Nanobody design review: polyhydroxyalkanoic acid system protein

The target was a polyhydroxyalkanoic acid system protein from unclassified Bacteroidota.

Target sequence: MADVDITQPHAMSRANAKVAIERVAQDLEAQYGIPYHWDGDTLRFKGKGADGHLDVTDDAARLSIGLNFLLRNTVGADRIRREAEQMLEKHLAQEA

Starting nanobody, numbered sequentially along the chain: EVQLVESGGGLVQAGGSLRLSCVASGITIKNDLMAWYRQPPGNERDWVATILGKLTYYADSVKGRFTVSRDNAKNTLYLQMNSLEPEDTATYYCWDDDREIWGQGTLVTVSS

Predicted structure:
Amino acid sequence: MADVDITQPHAMSRANAKVAIERVAQDLEAQYGIPYHWDGDTLRFKGKGADGHLDVTDDAARLSIGLNFLLRNTVGADRIRREAEQMLEKHLAQEA
Amino acid sequence: EVQLVESGGGLVQAGGSLRLSCVASGITIKNDLMAWYRQPPGNERDWVATILGKLTYYADSVKGRFTVSRDNAKNTLYLQMNSLEPEDTATYYCWDDDREIWGQGTLVTVSS
């Protein structure tokens, strides 16, 4: 089981959702050095104590993050969950 | 050739202050996930503080008294320790999580 699991609904096209998600991933790579790559509709990332993936469907993004010992015992999963939820909501959330 | 070297430890009276340094060589630590740990005599190594970019986090026992910071121009991580207590007596270690390396440690002794 991942330390963080989030499902964020979206009302965009799948293609537009992927563009929005990649912009976030690019910013995180530039700011913190976390590499990512796409595997179809799944964005995968590993680095800086976190690893995981984000699956994009036609109506949602599902994020799973595993934390290493340092991040789990310092920053903590609850803070990372809250920050990730806010980021996804900001970039993807629209009411139908 | 890649190493972290701590310095600045010593004997200090309770209520005093020390600043520890962790100088990195062979790598640039600018964006690394780094932490300070300490090992009190006869005890396990405990987490003290973590830094990633501009984000800093502290163990409850040191919050408000210790400050972790990074000087990129000097490739150095710092731990400013204020209002020291005898319970802060430990060997302090620098950890670079990206590289998975420890420093050799610097001893801090706080006398009452």
């Amino acid at each position: 089981m991942a330390d963080v699991d989030i499902t964020q609904p979206h009302a965009m096209s799948r293609a537009n959702a992927k563009v929005a998600i990649e912009r976030v991933a690019q910013d995180l790579e530039a700011q913190y050095g976390i590499p990512y790559h796409w595997d179809g509709d799944t964005l995968r990332f590993k680095g800086k104590g976190a690893d995981g993936h984000l699956d994009v469907t036609d109506d949602a993004a599902r994020l799973s993050i595993g934390l290493n010992f340092l991040l789990r015992n310092t920053v903590g999963a609850d803070r990372i969950r809250r920050e990730a939820e806010q980021m996804l909501e900001k970039h993807l959330a629209q009411e139908a | 050739e890649v190493q972290l070297v701590e310095s600045g430890g010593g004997l200090v009276q309770a209520g005093g202050s020390l600043r520890l340094s962790c100088v990195a060589s062979g790598i640039t630590i600018k964006n690394d996930l780094m932490a300070w740990y300490r090992q009190p005599p006869g005890n396990e190594r405990d987490w003290v503080a973590t830094i990633l970019g501009k984000l800093t986090y502290y163990a409850d026992s040191v919050k408000g008294r210790f400050t972790v910071s990074r000087d990129n121009a000097k490739n150095t991580l710092y731990l400013q320790m204020n209002s020291l207590e005898p319970e802060d007596t430990a060997t302090y270690y620098c950890w670079d999580d990206d590289r998975e390396i420890w420093g050799q440690g610097t001893l801090v002794t706080v006398s009452s």

Every structure and every change in binding described here was computed by a model, and none was measured.

1. Taken on its own, N31Q appeared binding-neutral in the prediction. The binder's Asn31, in CDR1, made a backbone hydrogen bond to target Lys48, and the longer glutamine kept it. A bond made through the backbone plausibly depends little on side-chain length. The starting design remained the reference, the best design so far.

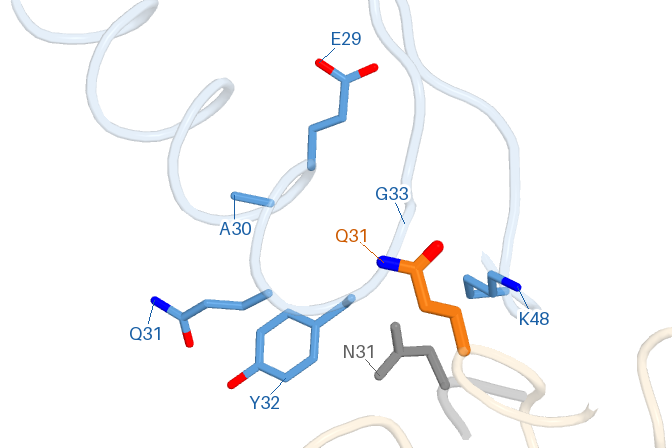
N31Q near target Gln31, Tyr32 and Lys48, with the old side chain in gray, the new one in orange and target residues in blue. Throughout, dashed lines are the polar contacts of just the one model drawn; only those that persist from model to model count as bonds in the text.

2. All told, the K54R candidate was predicted to bind the target about as well as the reference. Neither lysine nor arginine at this CDR2 position held a lasting contact with the target, and the replacement preserved the positive charge. It was not kept.

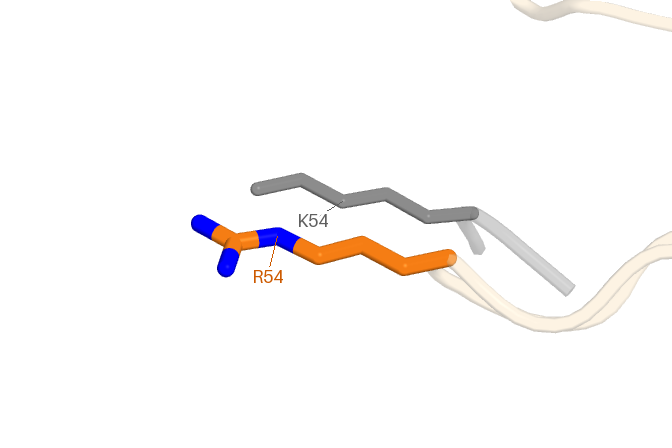
K54R, with no target residue near enough to be drawn.

3. L52W/L55Q was flagged as probably far tighter than the reference in the model. In CDR2, Leu52 had rested against target Tyr32 alone. Tryptophan reached target Tyr32, Ile34, Ala50, Leu71 and Ile80 and hydrogen-bonded to the backbone of Lys48. Binder Leu55 had only grazed target Tyr32, whereas glutamine lay against it and hydrogen-bonded to target Gln31.
The pose shifted as well. Binder Lys54 gained a backbone-to-backbone bond with target Gln31, and binder Thr50 traded packing against target Thr74 for a hydrogen bond to it and contact with Val75. Binder Asn31 lost its bond to target Lys48, and binder Ala35 left target Leu70. The broad indole ring probably suited this largely hydrophobic patch, although the two replacements were not tested separately. Both were carried forward.

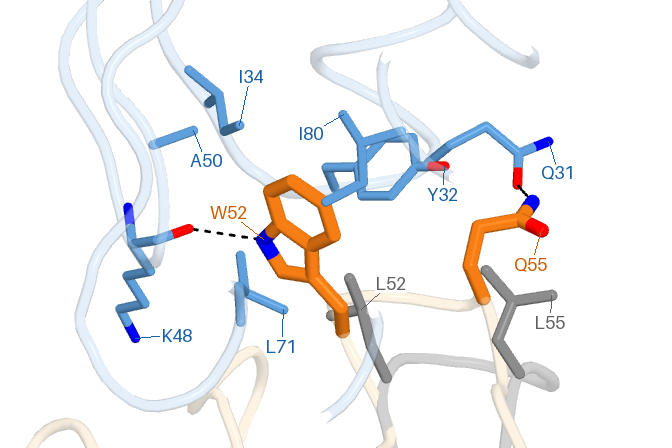
L52W/L55Q among target Gln31, Tyr32, Ile34, Lys48, Ala50, Leu71 and Ile80.

4. Introduced into the reference, Y57P/D97Y produced a large loss in predicted binding. Tyr57 in CDR2 had hydrogen-bonded to target Tyr32 and Glu83 while lying against Val75 and Arg79; proline kept only the Val75 contact. In CDR3, Tyr97 touched target Asn68 and Leu70 but lacked the aspartate's hydrogen bond to Asn68. Binder Thr50 also lost its hold on target Thr74 and Val75. Either replacement could have been costly, and neither was kept.

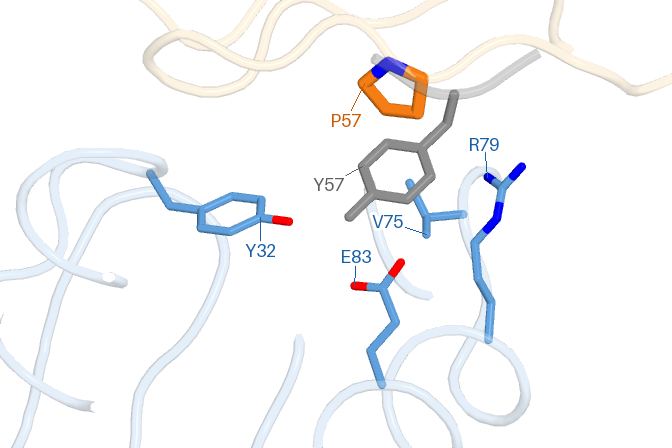
Y57P beside target Tyr32, Val75, Arg79 and Glu83.

5. D32V/L33H/T50L on the target: probable large impairment of modelled binding. In CDR1, valine removed the salt bridge from Asp32 to target Lys48, and His33 lay against that lysine where Leu33 had met target Leu70 and Leu71. In CDR2, Leu50 touched target Leu70 in place of threonine's contacts with Thr74 and Val75. The lost charge pair was a plausible cause, but it was not isolated. The reference stood.

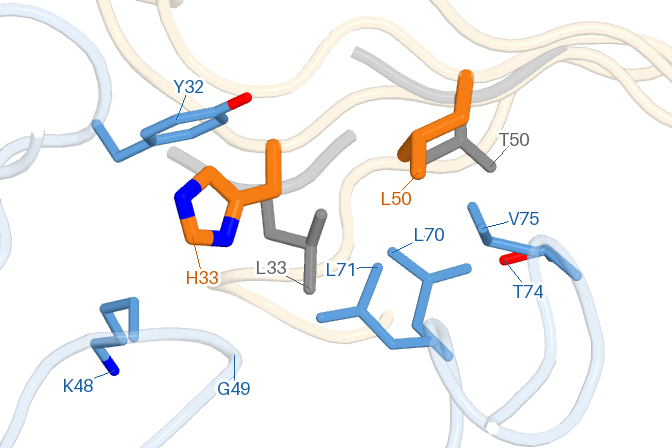
L33H/T50L with target Lys48, Leu70, Leu71, Thr74 and Val75.

6. Taken as a set, D32N/T50I/Y57T appeared to disfavor predicted binding strongly. The binder's neutral Asn32 only brushed target Lys48, and its short Thr57 lost the hydrogen bonds to target Tyr32 and Glu83 and scarcely reached Val75 and Arg79. Binder Ile50 met target Leu70 and Thr74 without threonine's hydrogen bond. The losses at binder positions 32 and 57 offered a likely explanation, and the candidate was dropped.

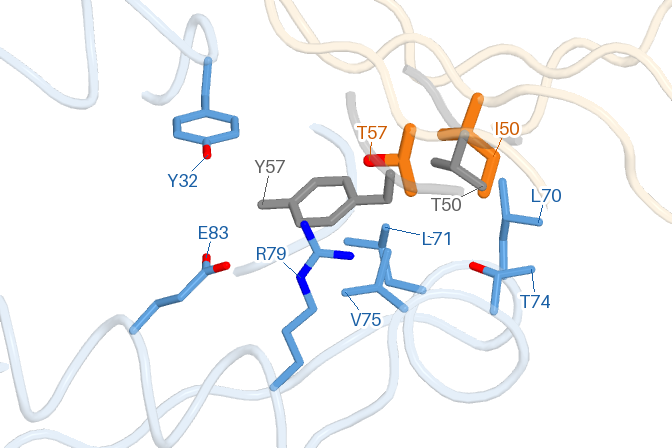
T50I/Y57T with target Tyr32, Leu70, Thr74, Val75, Arg79 and Glu83.

7. All told, N31Q, now tried alongside Trp52 and Gln55, left computed binding about the same. In this pose binder Asn31 only skimmed target Lys48, and glutamine made similarly faint contact with target Gly33 and Lys48. Little was gained or lost, and asparagine stayed.

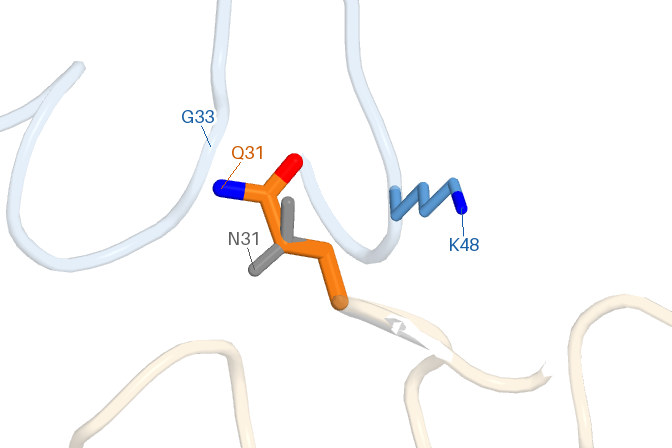
N31Q near target Gly33 and Lys48.

8. The model flagged D97F/D98N as probably far looser than the reference. In CDR3, Asp97 had hydrogen-bonded to target Asn68 and touched Leu70, while binder Asp98 had formed a salt bridge with target Lys48. The candidate could not be placed reliably on the target, so its contacts could not explain the result. Both aspartates were retained.

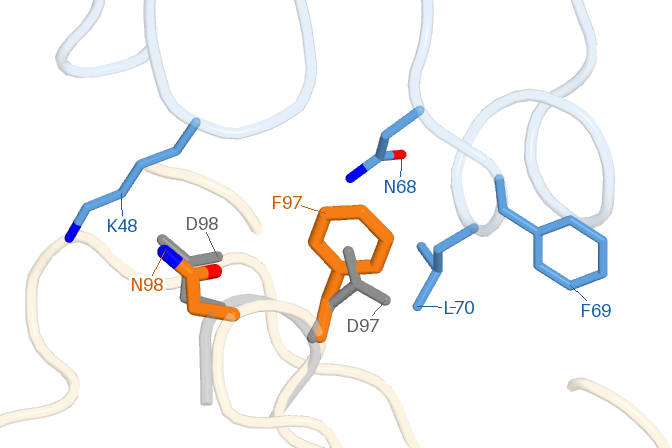
D97F/D98N laid onto the earlier design's pose, near target Lys48, Asn68, Phe69 and Leu70.

9. Introduced into the reference, L33D/D97N/D98P produced a steep fall in expected binding. Binder Asp33 gained a hydrogen bond to target Asn68 and stayed against Leu70, but gave up leucine's contact with Leu71. In CDR3, Asn97 lost the bond to target Asn68, and Pro98 lost both packing and the salt bridge with target Lys48. Adding an acid in CDR1 apparently did not make up for removing two from CDR3. None of the replacements was kept.

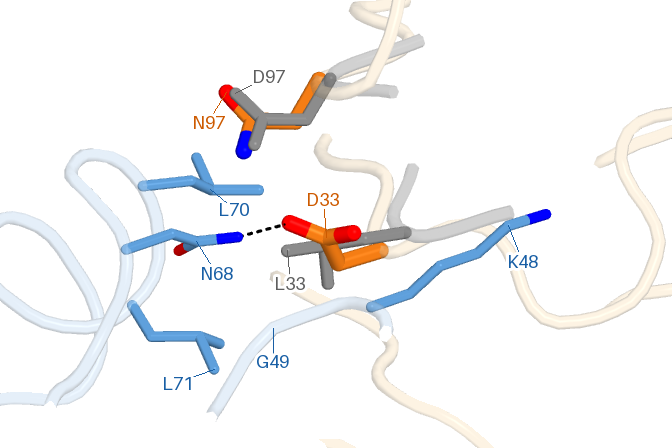
L33D/D97N with target Lys48, Asn68, Leu70 and Leu71.

10. Y57M/D97N on the target: probable severe impairment, as predicted. Binder Met57 retained only target Val75 from tyrosine's four partners, and binder Asn97 again touched target Leu70 without bonding to Asn68. Binder Thr50 also lost its contacts with target Thr74 and Val75. Both replaced positions kept some packing but no hydrogen bonds, suggesting that this packing was not enough. The reference was unchanged.

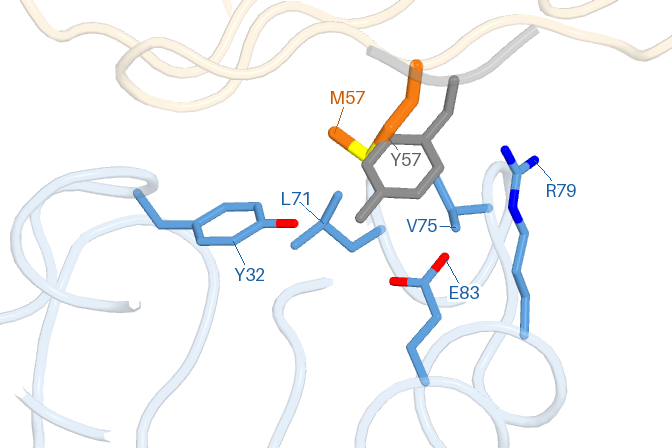
Y57M beside target Tyr32, Val75, Arg79 and Glu83.

11. Taken as a pair, D97F/D98E appeared to weigh heavily against binding in the model. Binder Phe97 spread over target Asn68, Phe69 and Leu70 but could not supply the side-chain hydrogen bond. Binder Glu98 still touched target Lys48, yet formed no salt bridge despite its charge. That pairing may depend on the acid's length as well. The candidate was set aside.

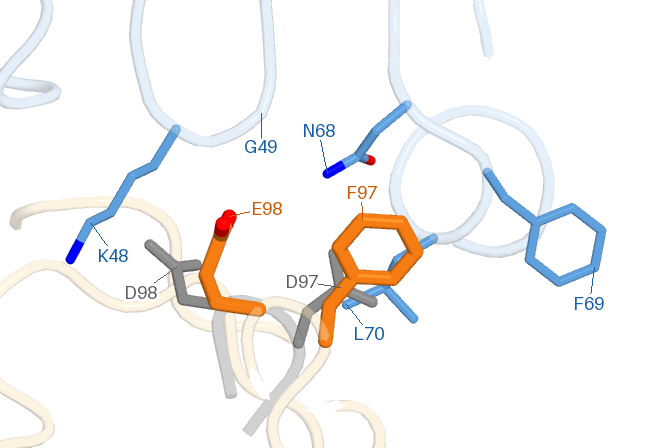
D97F/D98E with target Lys48, Asn68, Phe69 and Leu70.

12. All told, the W52L/D97G candidate was predicted to bind far more weakly. It removed both the binder tryptophan that spanned five target side chains and the binder aspartate that bonded to target Asn68. No dependable pose emerged, so the new contacts were unknown, as was each replacement's share of the loss. Neither was carried forward.

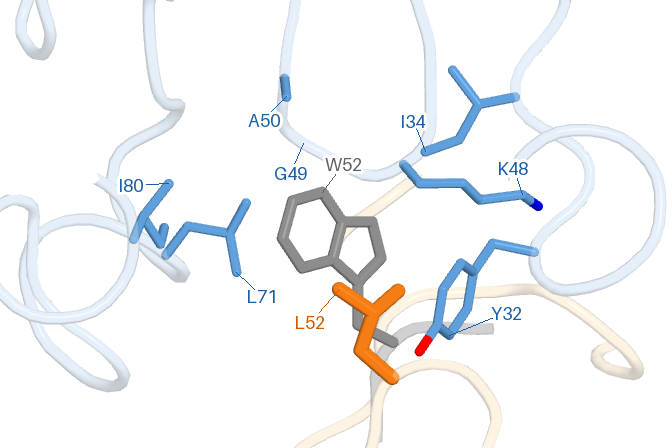
W52L among target Tyr32, Ile34, Lys48, Ala50, Leu71 and Ile80.

13. The prediction flagged T56I as probably tighter than the reference. Neither threonine nor isoleucine at this CDR2 position touched the target consistently, so direct contacts did not explain the gain. Elsewhere, binder Asn31 recovered its backbone bond to target Lys48, binder Ala35 returned to target Leu70, and binder Tyr57 added packing against target Glu83. Isoleucine may have helped indirectly, by adjusting how the loop sat. This candidate became the reference.

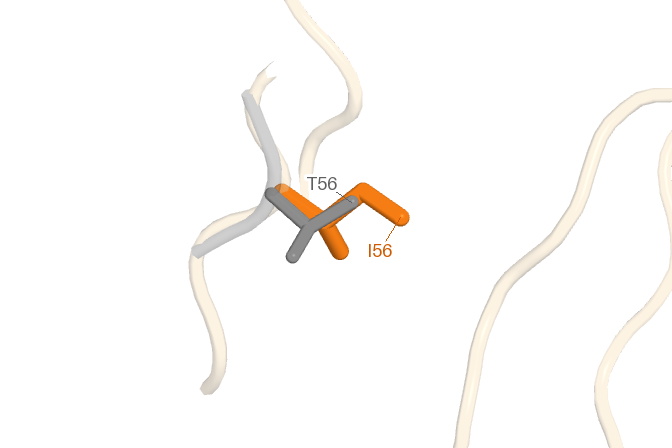
T56I, with no target residue close enough to appear.

14. Introduced into the new reference, N31Q produced essentially no net change in predicted binding. Both asparagine and glutamine made the backbone hydrogen bond to target Lys48, as they had in the starting design, again suggesting that either amide would serve. Asparagine was kept.

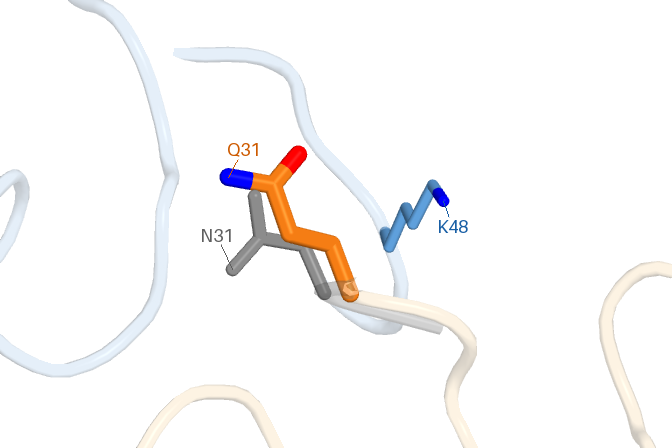
N31Q beside target Lys48.

15. G53L on the target: probable large impairment of computed binding. Gly53 in CDR2 had made only glancing contact with target Gln31 and Tyr32, whereas leucine pressed against Tyr32 and Lys48. Binder Asn31 and Lys54 also gained contact with target Tyr32, but binder Trp52 lost it and picked up target Val75. Binder Tyr37 and Thr50 parted from target Leu70 and Val75, respectively. The added bulk, or the loss of glycine's backbone freedom, probably disturbed the fit of the loop. Glycine stayed.

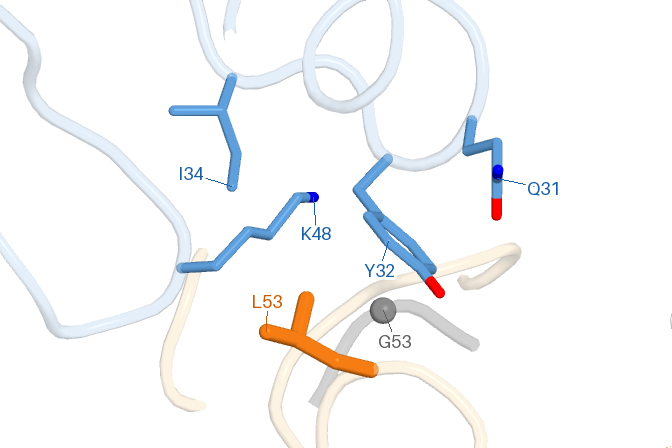
G53L with target Gln31, Tyr32, Ile34 and Lys48.

16. Taken on its own, Y57L appeared to disfavor modelled binding sharply. Leucine still touched target Val75 but lost the hydrogen bonds to Tyr32 and Glu83 and the packing against Arg79 and Glu83. Among other changes, binder Gln55 lost its bond to target Gln31. This single replacement isolated binder position 57 and suggested that a hydrophobic side chain was insufficient without tyrosine's reach and hydroxyl. It was not kept.

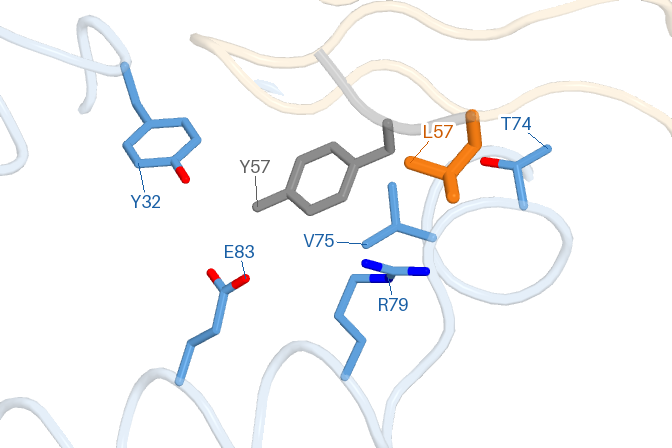
Y57L beside target Tyr32, Val75, Arg79 and Glu83.

17. All told, the L33I/T50L/K54R candidate was predicted to bind more strongly. Binder Leu50 gave up threonine's hydrogen bond to target Thr74 and settled against Leu70, Leu71 and Val75. Binder Ile33 touched target Lys48 instead of Leu70 and Leu71, while binder Arg54 kept the backbone bond to target Gln31 and added packing against it. Binder Trp47 gained target Val75, binder Trp52 exchanged target Ile80 for Gly49, and binder Ala35 left target Leu70.
Leu50 may have taken over the hydrophobic surface that binder position 33 vacated, though no single replacement could be credited. T50L had also been part of the much poorer candidate 5, so the accompanying replacements probably mattered. All three were carried forward.

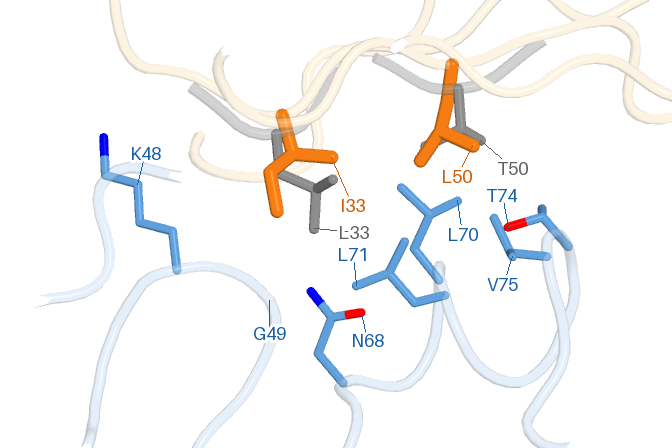
L33I/T50L with target Lys48, Leu70, Leu71, Thr74 and Val75.

18. L50M/Y57F was flagged by the model as probably much looser than the reference. Binder Met50 kept target Leu70 and Leu71 but lost Val75. Binder Phe57 kept target Val75 and Arg79, but lost the hydrogen bonds to Tyr32 and Glu83 and the packing against Ile80 and Glu83. The result fitted a role for tyrosine's hydroxyl, although methionine could have contributed. The reference stood.

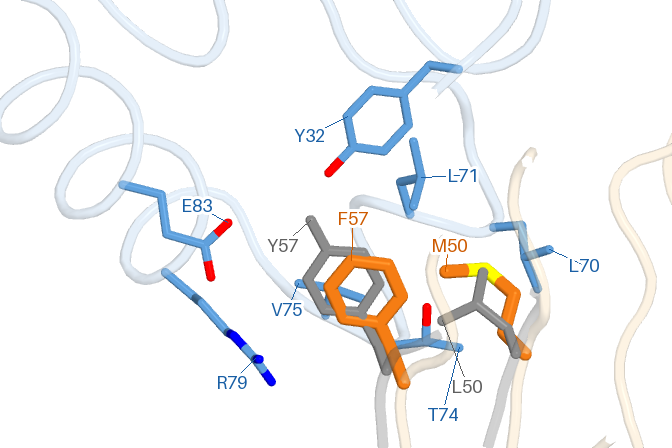
L50M/Y57F with target Tyr32, Leu70, Leu71, Val75, Arg79 and Glu83.

19. Introduced into the reference, N31Q/W52V produced a large loss in predicted binding. Binder Gln31 preserved the backbone bond to target Lys48. Binder Val52 touched only target Tyr32, giving up Ile34, Gly49, Ala50, Leu71 and the hydrogen bond to the Lys48 backbone, and binder Leu50 lost target Val75. Because N31Q alone had been neutral in three earlier backgrounds, removing the tryptophan was the likely cause. Neither replacement was kept.

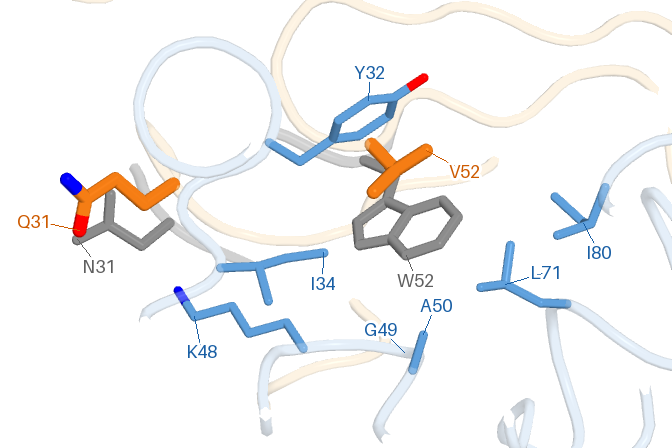
N31Q/W52V among target Tyr32, Ile34, Lys48, Gly49, Ala50 and Leu71.

The best design overall was candidate 17, which carried L33I/T50L/L52W/K54R/L55Q/T56I. It was predicted to bind far better than the starting nanobody, and its interface was modelled with confidence.

Final sequence: EVQLVESGGGLVQAGGSLRLSCVASGITIKNDIMAWYRQPPGNERDWVALIWGRQIYYADSVKGRFTVSRDNAKNTLYLQMNSLEPEDTATYYCWDDDREIWGQGTLVTVSS

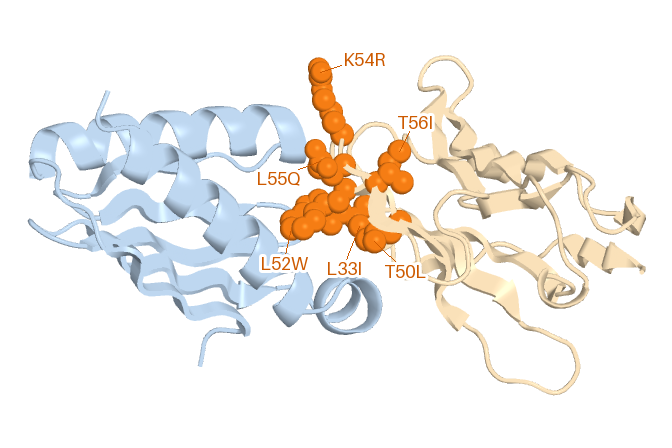
The whole final complex, with the target in pale blue, the binder in pale orange and the side chains that differ from the start as orange spheres.

The predictions favored a binder anchored by two aromatic residues in CDR2. Trp52 covered the target patch formed by Tyr32, Ile34, Gly49, Ala50 and Leu71 and bonded to the Lys48 backbone. Binder Tyr57 lay along target Val75, Arg79 and Ile80 while hydrogen-bonding to Tyr32 and Glu83. Around them, the model preferred glycine at binder position 53 and isoleucine at 56, the latter without direct contact. Binder Leu50 against target Leu70, Leu71 and Val75, binder Ile33 against target Lys48, and binder Arg54 and Gln55 against target Gln31 were favored only as parts of combined replacements.

The favored designs also kept three binder aspartates: Asp32 and Asp98 paired with target Lys48, and Asp97 bonded to target Asn68. Every candidate that replaced any of them fared far worse, although none was replaced alone. The predictions argued against disturbing these acids, shrinking Trp52, adding bulk at Gly53, or exchanging Tyr57 for a side chain unable to supply both its packing and its hydrogen bonds.